Researcher: The target is a response regulator from Burkholderiales.

Target sequence: MSTPISPSEPALRVGVVEDDMASRDTFVAMIGAQPDLALAMVAASCTEALDLLPQAPMDVLLVDLGLPDGSGLDVIRAARVQWPDCGILVSTIFGDEDHVLRSIEAGAMGYLLKDVSAAELAQEIRSLHAGGSPISPMVARKILARAAASLLPA

Starting minibinder: DHHDEIERLIEVLEKPLDEAEEVEKMIKRAEEGGDKEDKREIRFDIQRIIFIYLVVILELIKRNQ

Predicted starting complex, target first:
């Protein structure tokens, strides 16, 4: 007899908001492969995410900031209002310090670049739910290097 | 202005970032079990420290604008 890693608890409900089909399919497949994770919603745009959110209770939301019809920040804010206990994990192509800061202000608790393996992503989702703030050291260095470059005199 | 403060905070993060990279390598090599979970707990703690400093750095950069 086997049980989830979190004894006596149901699977973590994970929402995915991602416009890139290959990335979206990868995240959906990863979530489906983990017995302790379950897919709560999948959206390819800001409008679609905002429409689905009221119907999709979730524990973790994986959200892309660059959406074709708006900003992932709007999705983060809506998720924080609708599901206040939902952890927000941002997935982004690259770090812009203003968007990172605004994401944190909106309620994001972690940041990943889209070069994270599926196995590592599953662990970061678990870590976020446990109260962590997942950020790889490579991601943090890249964001800090861009921030430091913005301070250099001409 | 906050340029010197920001540079100092970025420098403070160098050791935690080095340590986080080492812990990531240990997790990758570890077999599933108690040792791997112990390393994940260390990663959890280091990641929170890095995140807090990152937030402070970014907020100071915003104020410089």
């Amino acid at each position: 007899m086997s049980t989830p890693i979190s004894p006596s608890e149901p699977a973590l409900r994970v929402g995915v908001v991602e416009d890139d089909m290959a990335s979206r399919d990868t995240f959906v497949a990863m979530i489906g492969a983990q017995p302790d994770l379950a897919l709560a919603m999948v959206a390819a745009s800001c409008t679609e995410a905002l429409d689905l959110l009221p119907q999709a209770p979730m524990d973790v939301l994986l959200v892309d900031l660059g959406l074709p019809d708006g900003s992932g920040l709007d999705v983060i804010r809506a998720a924080r209002v609708q599901w206040p206990d939902c952890g927000i994990l941002v997935s982004t192509i690259f770090g812009d310090e203003d968007h990172v800061l605004r994401s944190i202000e909106a309620g994001a608790m972690g940041y990943l670049l889209k070069d994270v393996s599926a196995a590592e992503l599953a662990q970061e989702i678990r870590s976020l739910h446990a109260g962590g703030s997942p950020i790889s050291p490579m991601v943090a260095r890249k964001i800090l290097a861009r921030a430091a470059a913005s301070l250099l005199p001409a | 202005d906050h340029h010197d403060e920001i540079e100092r905070l970025i420098e403070v993060l160098e050791k935690p970032l080095d340590e986080a990279e080492e812990v990531e390598k240990m997790i990758k090599r570890a077999e599933e079990g108690g040792d791997k979970e112990d390393k994940r707990e260390i990663r959890f703690d280091i990641q929170r420290i890095i995140f807090i400093y990152l937030v402070v750095i970014l907020e100071l950069i915003k104020r410089n604008q």

Modeller: Every structure and every effect on binding discussed here is a computed prediction, not a measurement.

Researcher: The first step makes p.Leu58Arg and p.Glu59Leu in the binder's second helix. What happens?

Modeller: Leu58 rests against target Glu97, Val100 and Leu101, while Glu59 lies near the similarly charged target Glu105. The modelled interaction gets much weaker, and the binder has no reliable placement. Putting a charge against the valine and leucine probably costs more than relieving the repulsion gains.

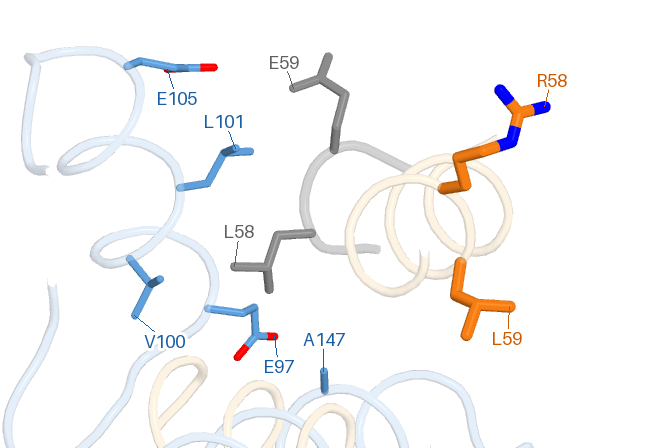
Mutations p.Leu58Arg and p.Glu59Leu are overlaid on the parent pose near target Glu97, Val100, Leu101 and Glu105, with old side chains gray, new ones orange and target residues blue. Dashes in these pictures mark polar contacts in a single prediction; some don't hold up in repeat predictions, and the text doesn't count them.

Researcher: What about p.Val55Leu with p.Glu59Gln?

Modeller: Val55, also in the second helix, touches target Ile104, and Glu59 neighbours target Glu105. This is a far poorer predicted binder, with no dependable pose. Glutamine removes the charge, but leucine may be too large for valine's place.

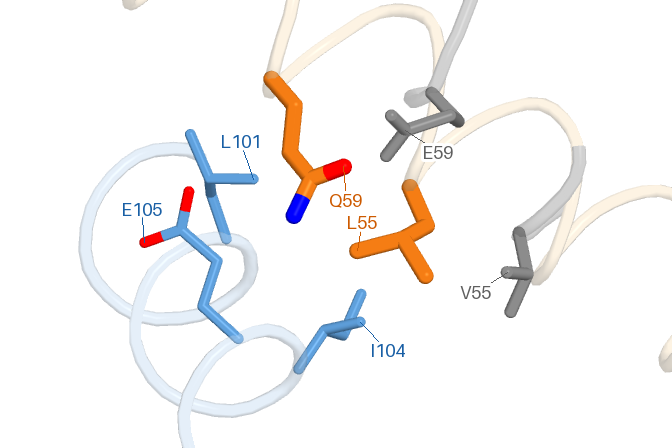
Mutations p.Val55Leu and p.Glu59Gln appear beside target Leu101, Ile104 and Glu105.

Researcher: And p.Phe51Leu with p.Glu59Asp?

Modeller: Phe51, midway along the second helix, lies against target Ile104, Met109 and Ser133, with Glu59 again near target Glu105. The modelled interaction weakens sharply, leaving the new contacts uncertain. Leucine probably cannot cover the ring's footprint, and aspartate keeps the negative charge.

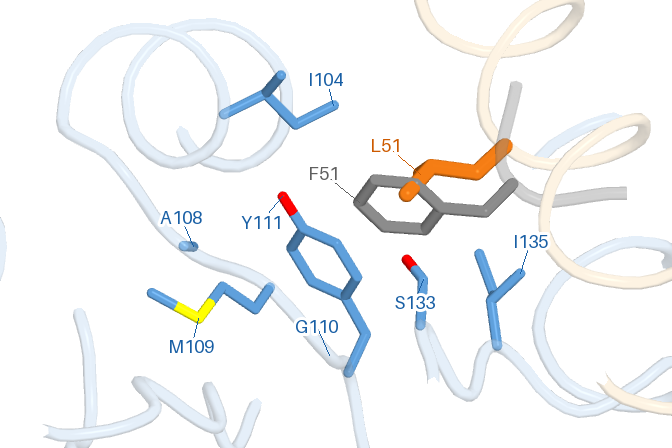
Mutation p.Phe51Leu is shown with target Ile104, Met109 and Ser133.

Researcher: How do p.Phe44Tyr and p.Lys62Tyr fare?

Modeller: On the second helix, Phe44 meets target Ala130, Gly131 and Gly132, while Lys62 touches target Leu101 and forms a salt bridge with target Glu105. The result is a poorer predicted binder whose position is unresolved. Tyrosine cannot replace lysine's charge, which may explain the loss.

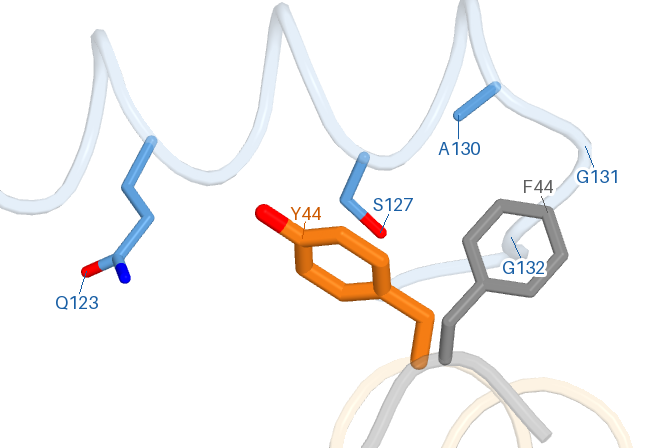
Mutation p.Phe44Tyr is shown near target Ala130, Gly131 and Gly132.

Researcher: What comes of p.Arg40Val and p.Gln47Met?

Modeller: These second-helix residues contact target Gln123 and Pro134, respectively. The modelled interaction becomes far weaker, and no trustworthy arrangement emerges. Both mutations remove hydrogen-bonding groups, which this partly polar region may need.

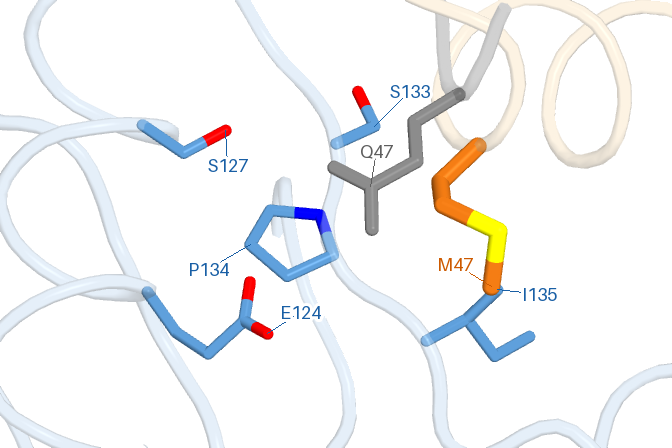
Mutation p.Gln47Met appears with target Ser133, Pro134 and Ile135.

Researcher: The next step pairs p.Ala20Trp with p.Ile50Met.

Modeller: Ala20, in the first helix, sits against target Pro137, and Ile50, in the second, only grazes target Ile135 and Ala140. The variant is a much poorer predicted binder and cannot be placed with confidence. An indole ring may not fit where a methyl group does.

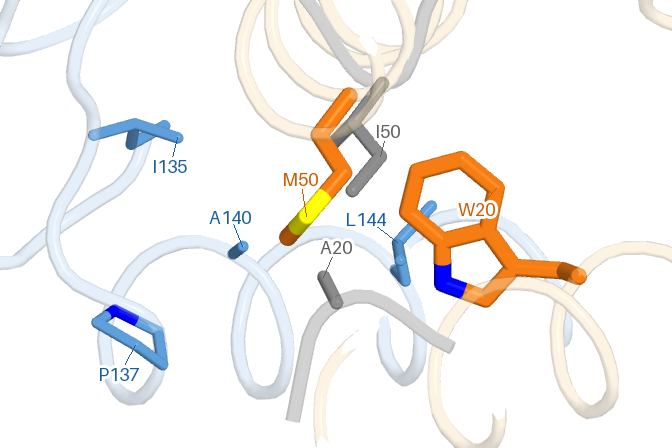
Mutations p.Ala20Trp and p.Ile50Met are drawn with target Ile135, Pro137, Ala140 and Leu144.

Researcher: What do p.Glu24Ile and p.Arg40Glu do?

Modeller: Glu24, in the first helix, lies near two target acids, Glu120 and Glu124, and Arg40 touches target Gln123. The modelled interaction gets much weaker, with no clear docking. Although one acid is removed, the new one at position 40 may bring fresh repulsion from the same acidic stretch.

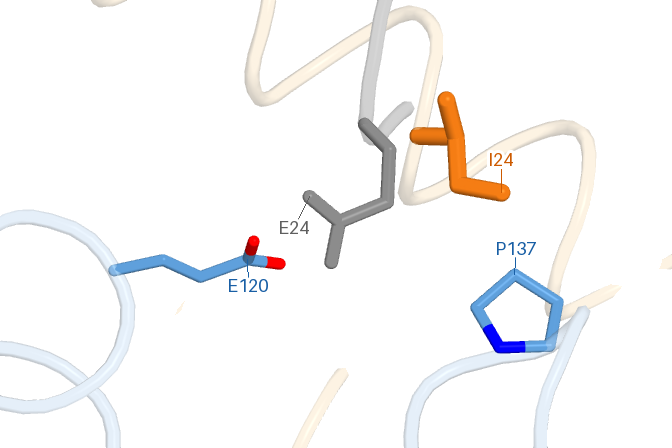
Mutation p.Glu24Ile is overlaid on the parent pose near target Glu120 and Pro137.

Researcher: And p.Glu21Val together with p.Ile61Leu?

Modeller: Glu21, in the first helix, touches target Pro137 and pairs with target Arg141. Ile61, late in the second, contacts target Ala147. This gives a poorer predicted binder with an uncertain pose. Losing the salt bridge seems a likelier cause than exchanging similar hydrophobic residues.

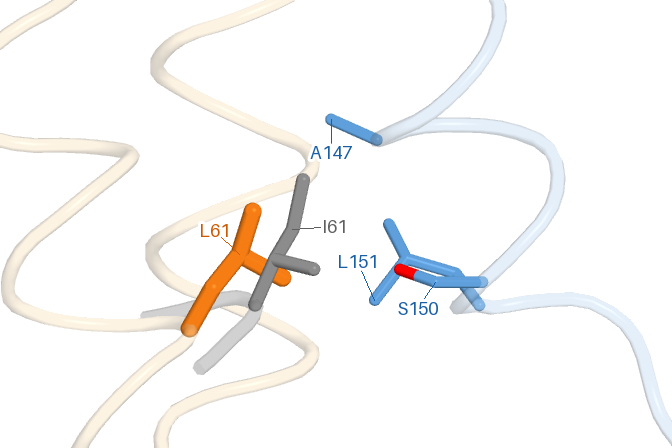
Mutation p.Ile61Leu is shown beside target Ala147, Ser150 and Leu151.

Researcher: What follows from p.Phe51Gly and p.Leu54Ser?

Modeller: Phe51 covers target Ile104, Met109 and Ser133, and Leu54, a turn along, meets target Ile143 and Leu144. The modelled interaction is far weaker, and the binder finds no convincing position. The pair probably strips out central hydrophobic packing, and glycine may also loosen the helix.

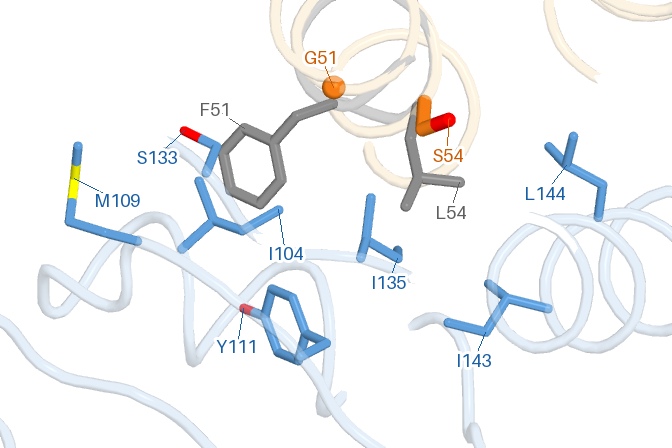
Mutations p.Phe51Gly and p.Leu54Ser are overlaid on the parent pose by target Ile104, Met109, Ile143 and Leu144.

Researcher: How about p.Glu21Trp with p.Phe44Tyr?

Modeller: Glu21 contacts target Pro137 and bridges to target Arg141, while Phe44 lies along target Ala130 to Gly132. A much poorer predicted binder results, without reliable contacts to inspect. The lost charge pair is again a plausible cause, though the tyrosine may contribute.

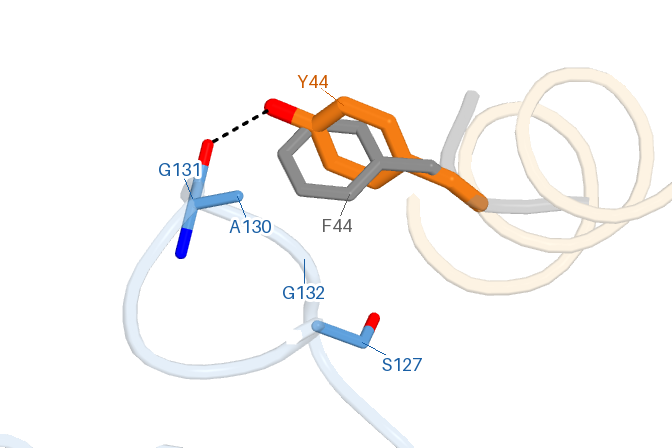
Mutation p.Phe44Tyr appears with target Ser127, Ala130, Gly131 and Gly132.

Researcher: What happens with p.Ile10Gln and p.Lys62Arg?

Modeller: Ile10, in the first helix, touches target Ala148, and Lys62 engages target Leu101 and Glu105. The modelled interaction weakens greatly, and the pose is in doubt. Arginine keeps the charge, so suspicion falls more on polar glutamine at a hydrophobic contact.

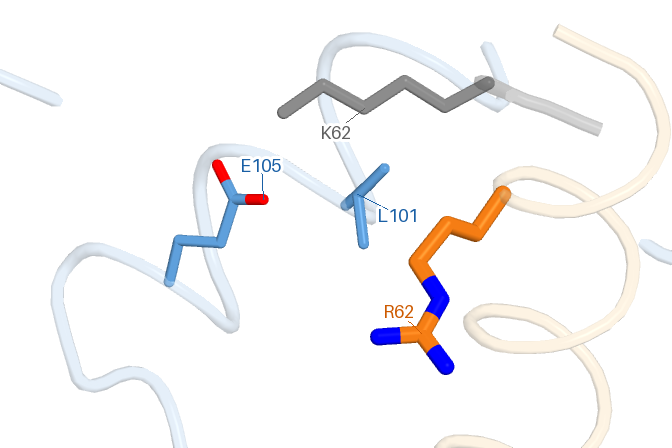
Mutation p.Lys62Arg is overlaid on the parent pose beside target Leu101 and Glu105.

Researcher: And p.Phe44Arg with p.Ile61Leu?

Modeller: In the parent sequence, still the starting design, Phe44 meets target Ala130 to Gly132, and Ile61 meets target Ala147. The modelled interaction gets stronger, so both mutations enter the parent sequence.

Arg44 lies against target Ser127, Ala130 and Gly132, and Leu61 keeps the contact with target Ala147. Elsewhere, binder Ile6 reaches target Ala147, and binder Lys28 gains a salt bridge to target Glu120. A flexible, positive side chain may suit this polar edge near the target's acids, but neither mutation is tested alone.

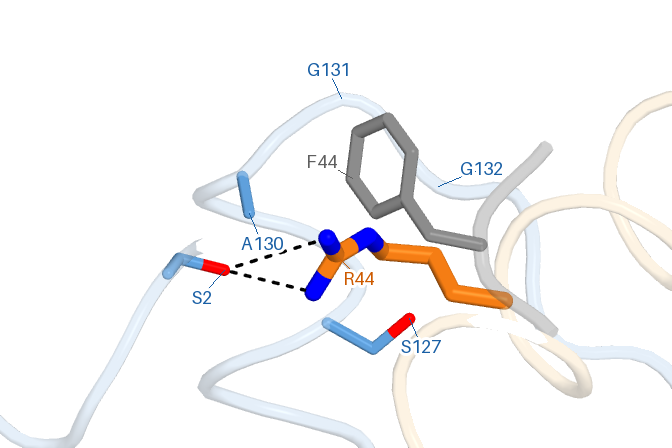
Mutation p.Phe44Arg is drawn with target Ser127, Ala130, Gly131 and Gly132.

Researcher: From that parent sequence, what do p.Asp18Trp and p.Leu61Ser give?

Modeller: Asp18, in the first helix, pairs with target Arg141, and Leu61 rests on target Ala147. They give a far poorer predicted binder with no settled placement. Losing a salt bridge and a hydrophobic contact together is the likely reason.

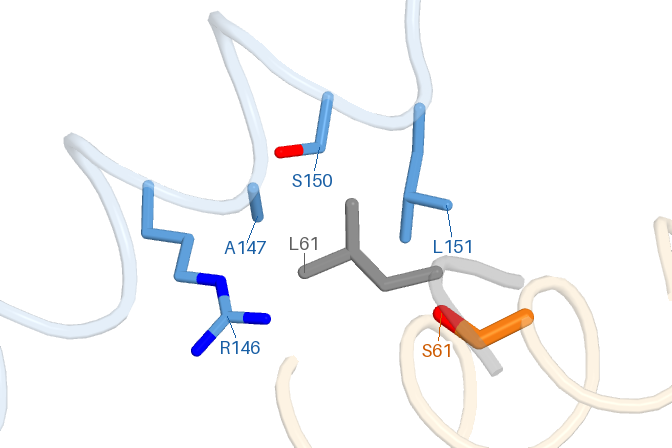
Mutation p.Leu61Ser appears near target Arg146, Ala147, Ser150 and Leu151.

Researcher: What about p.Gln47Ser and p.Leu54Lys?

Modeller: Gln47 now just brushes target Glu124 and Ser133 to Ile135, whereas Leu54 nestles among target Ile135, Ala140, Ile143 and Leu144. The modelled interaction becomes much weaker, and its geometry is unreliable. Burying lysine's charge among those nonpolar residues is probably costly.

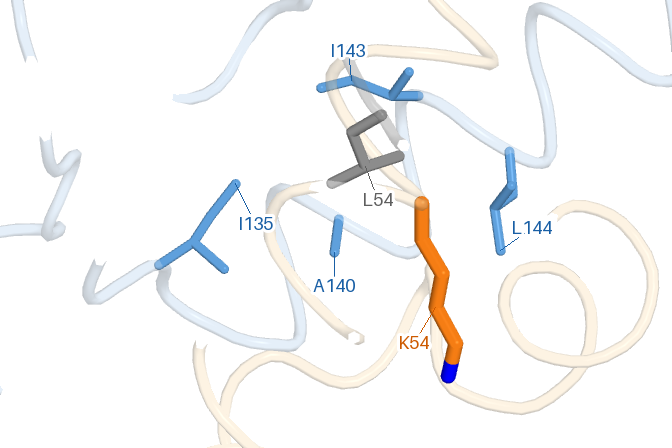
Mutation p.Leu54Lys is overlaid on the parent pose among target Ile135, Ala140, Ile143 and Leu144.

Researcher: Another step combines p.Arg40Lys and p.Phe51Leu.

Modeller: Arg40 makes only glancing contact with target Gln123, while Phe51 fits against target Ile104, Met109, Ser133 and Ile135. This is a much poorer predicted binder, lacking a credible pose. Both variants with Leu51 fare badly, suggesting that the ring matters, although each carries a second mutation.

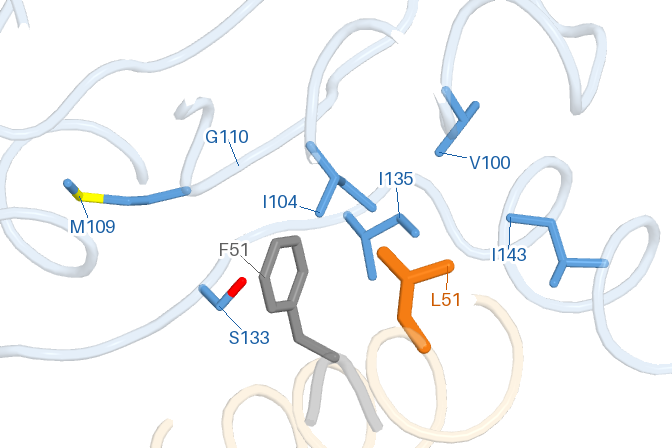
Mutation p.Phe51Leu is shown with target Ile104, Met109, Ser133 and Ile135.

Researcher: How do p.Lys28Met and p.Arg44Trp turn out?

Modeller: Lys28, in the first helix, bridges to target Glu120, and Arg44 touches target Ser127, Ala130 and Gly132. The modelled interaction gets far weaker. Met28 has no consistent partner, Trp44 retains only target Ser127, and binder Ile6 loses target Ala147. A new salt bridge from binder Arg43 to target Glu120 apparently cannot compensate. Removing positive charges near this acidic stretch probably hurts.

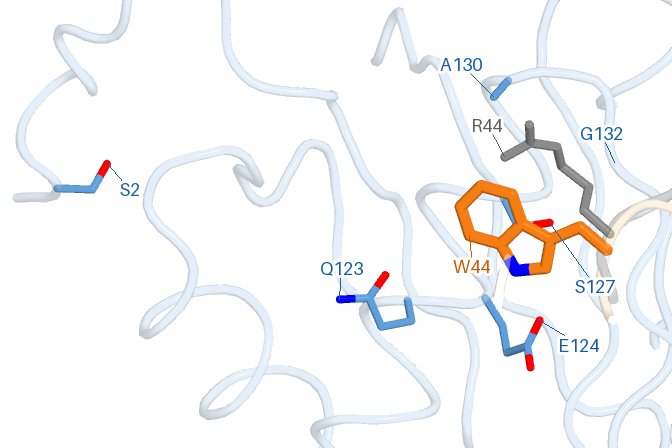
Mutation p.Arg44Trp appears beside target Ser127, Ala130 and Gly132.

Researcher: And p.His3Arg with p.Ile10Val?

Modeller: Early in the first helix, His3 touches target Leu151, while Ile10 now contacts target Ala147 and Ala148. The variant is a better predicted binder and becomes the parent sequence.

Arg3 still lies against target Leu151 and adds a hydrogen bond to its backbone. Val10 touches target Leu144 as well as both alanines. Arginine's reach may secure the helix end, and the smaller valine may allow a closer fit, but their contributions cannot be separated.

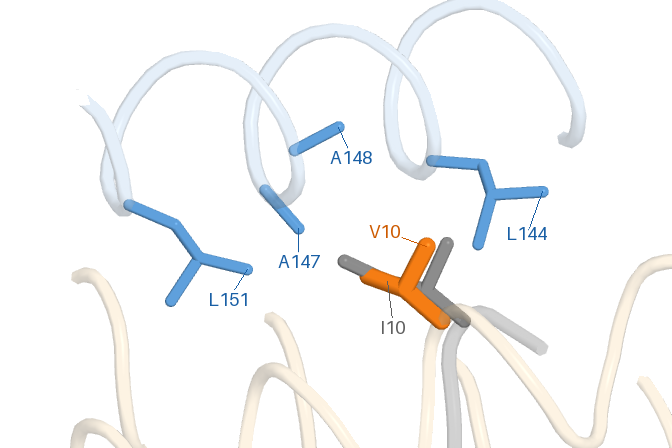
Mutation p.Ile10Val is drawn with target Leu144, Ala147, Ala148 and Leu151.

Researcher: What do p.Phe51Lys and p.Leu61Thr do?

Modeller: Phe51 sits against target Ile104, Met109 and Ser133, and Leu61 against target Ala147. The modelled interaction weakens sharply, with no dependable arrangement, so neither is kept. Both mutations put polar groups at largely hydrophobic contacts, which probably explains the loss.

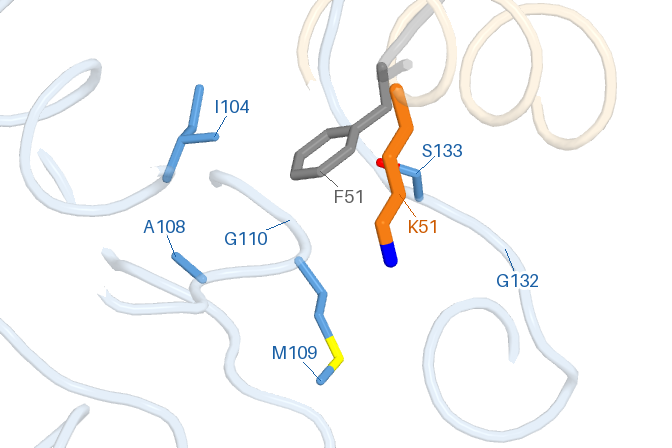
Mutation p.Phe51Lys is shown near target Ile104, Met109 and Ser133.

Researcher: Which design is best overall?

Modeller: The one carrying p.His3Arg, p.Ile10Val, p.Phe44Arg and p.Ile61Leu. It is a far better predicted binder than the start, and its interface is modelled with confidence.

Final sequence: DHRDEIERLVEVLEKPLDEAEEVEKMIKRAEEGGDKEDKREIRRDIQRIIFIYLVVILELLKRNQ

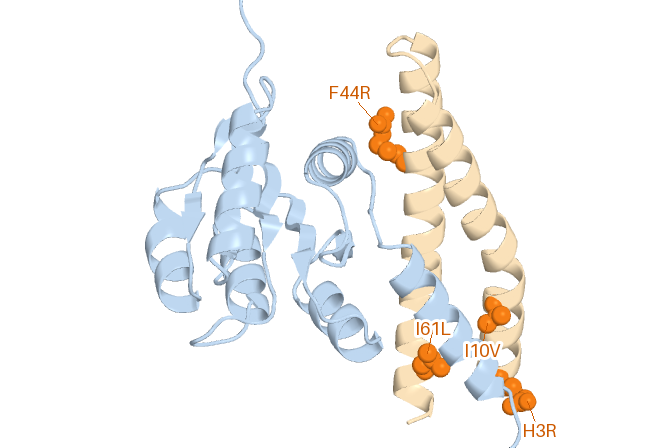
The whole final complex is shown with the target pale blue, the binder pale orange and the side chains that differ from the start as orange spheres.

Researcher: What does this target want from a binder?

Modeller: The predictions favor a hydrophobic stripe on the binder's second helix. Aromatic Phe51 covers target Ile104 and Met109, Leu54 meets target Ile135, Ala140 and Ile143, and Val55 touches target Ile104. Leu58 lies on target Val100 and Leu101, and Leu61 on target Ala147. From the first helix, aliphatic Ile6, Val10 and Leu13 line the target helix between Leu144 and Leu151.

Around that core, they favor complementary charges: binder Asp18 and Glu21 for target Arg141, and binder Lys28, Arg43 and Lys62 for target Glu120, Glu124 and Glu105, respectively. Arginine appears to suit the edges, where binder Arg3 and Arg48 hydrogen-bond to the target backbone, Arg40 does so to target Gln123, and Arg44 lies by target Ser127.

Because the mutations come in pairs, rules for single positions remain inferences. With that limit, the predictions argue against polar or charged residues in the hydrophobic core, replacing the ring at binder position 51, bulky aromatics at positions 20 and 44, and giving up salt bridges for nonpolar bulk.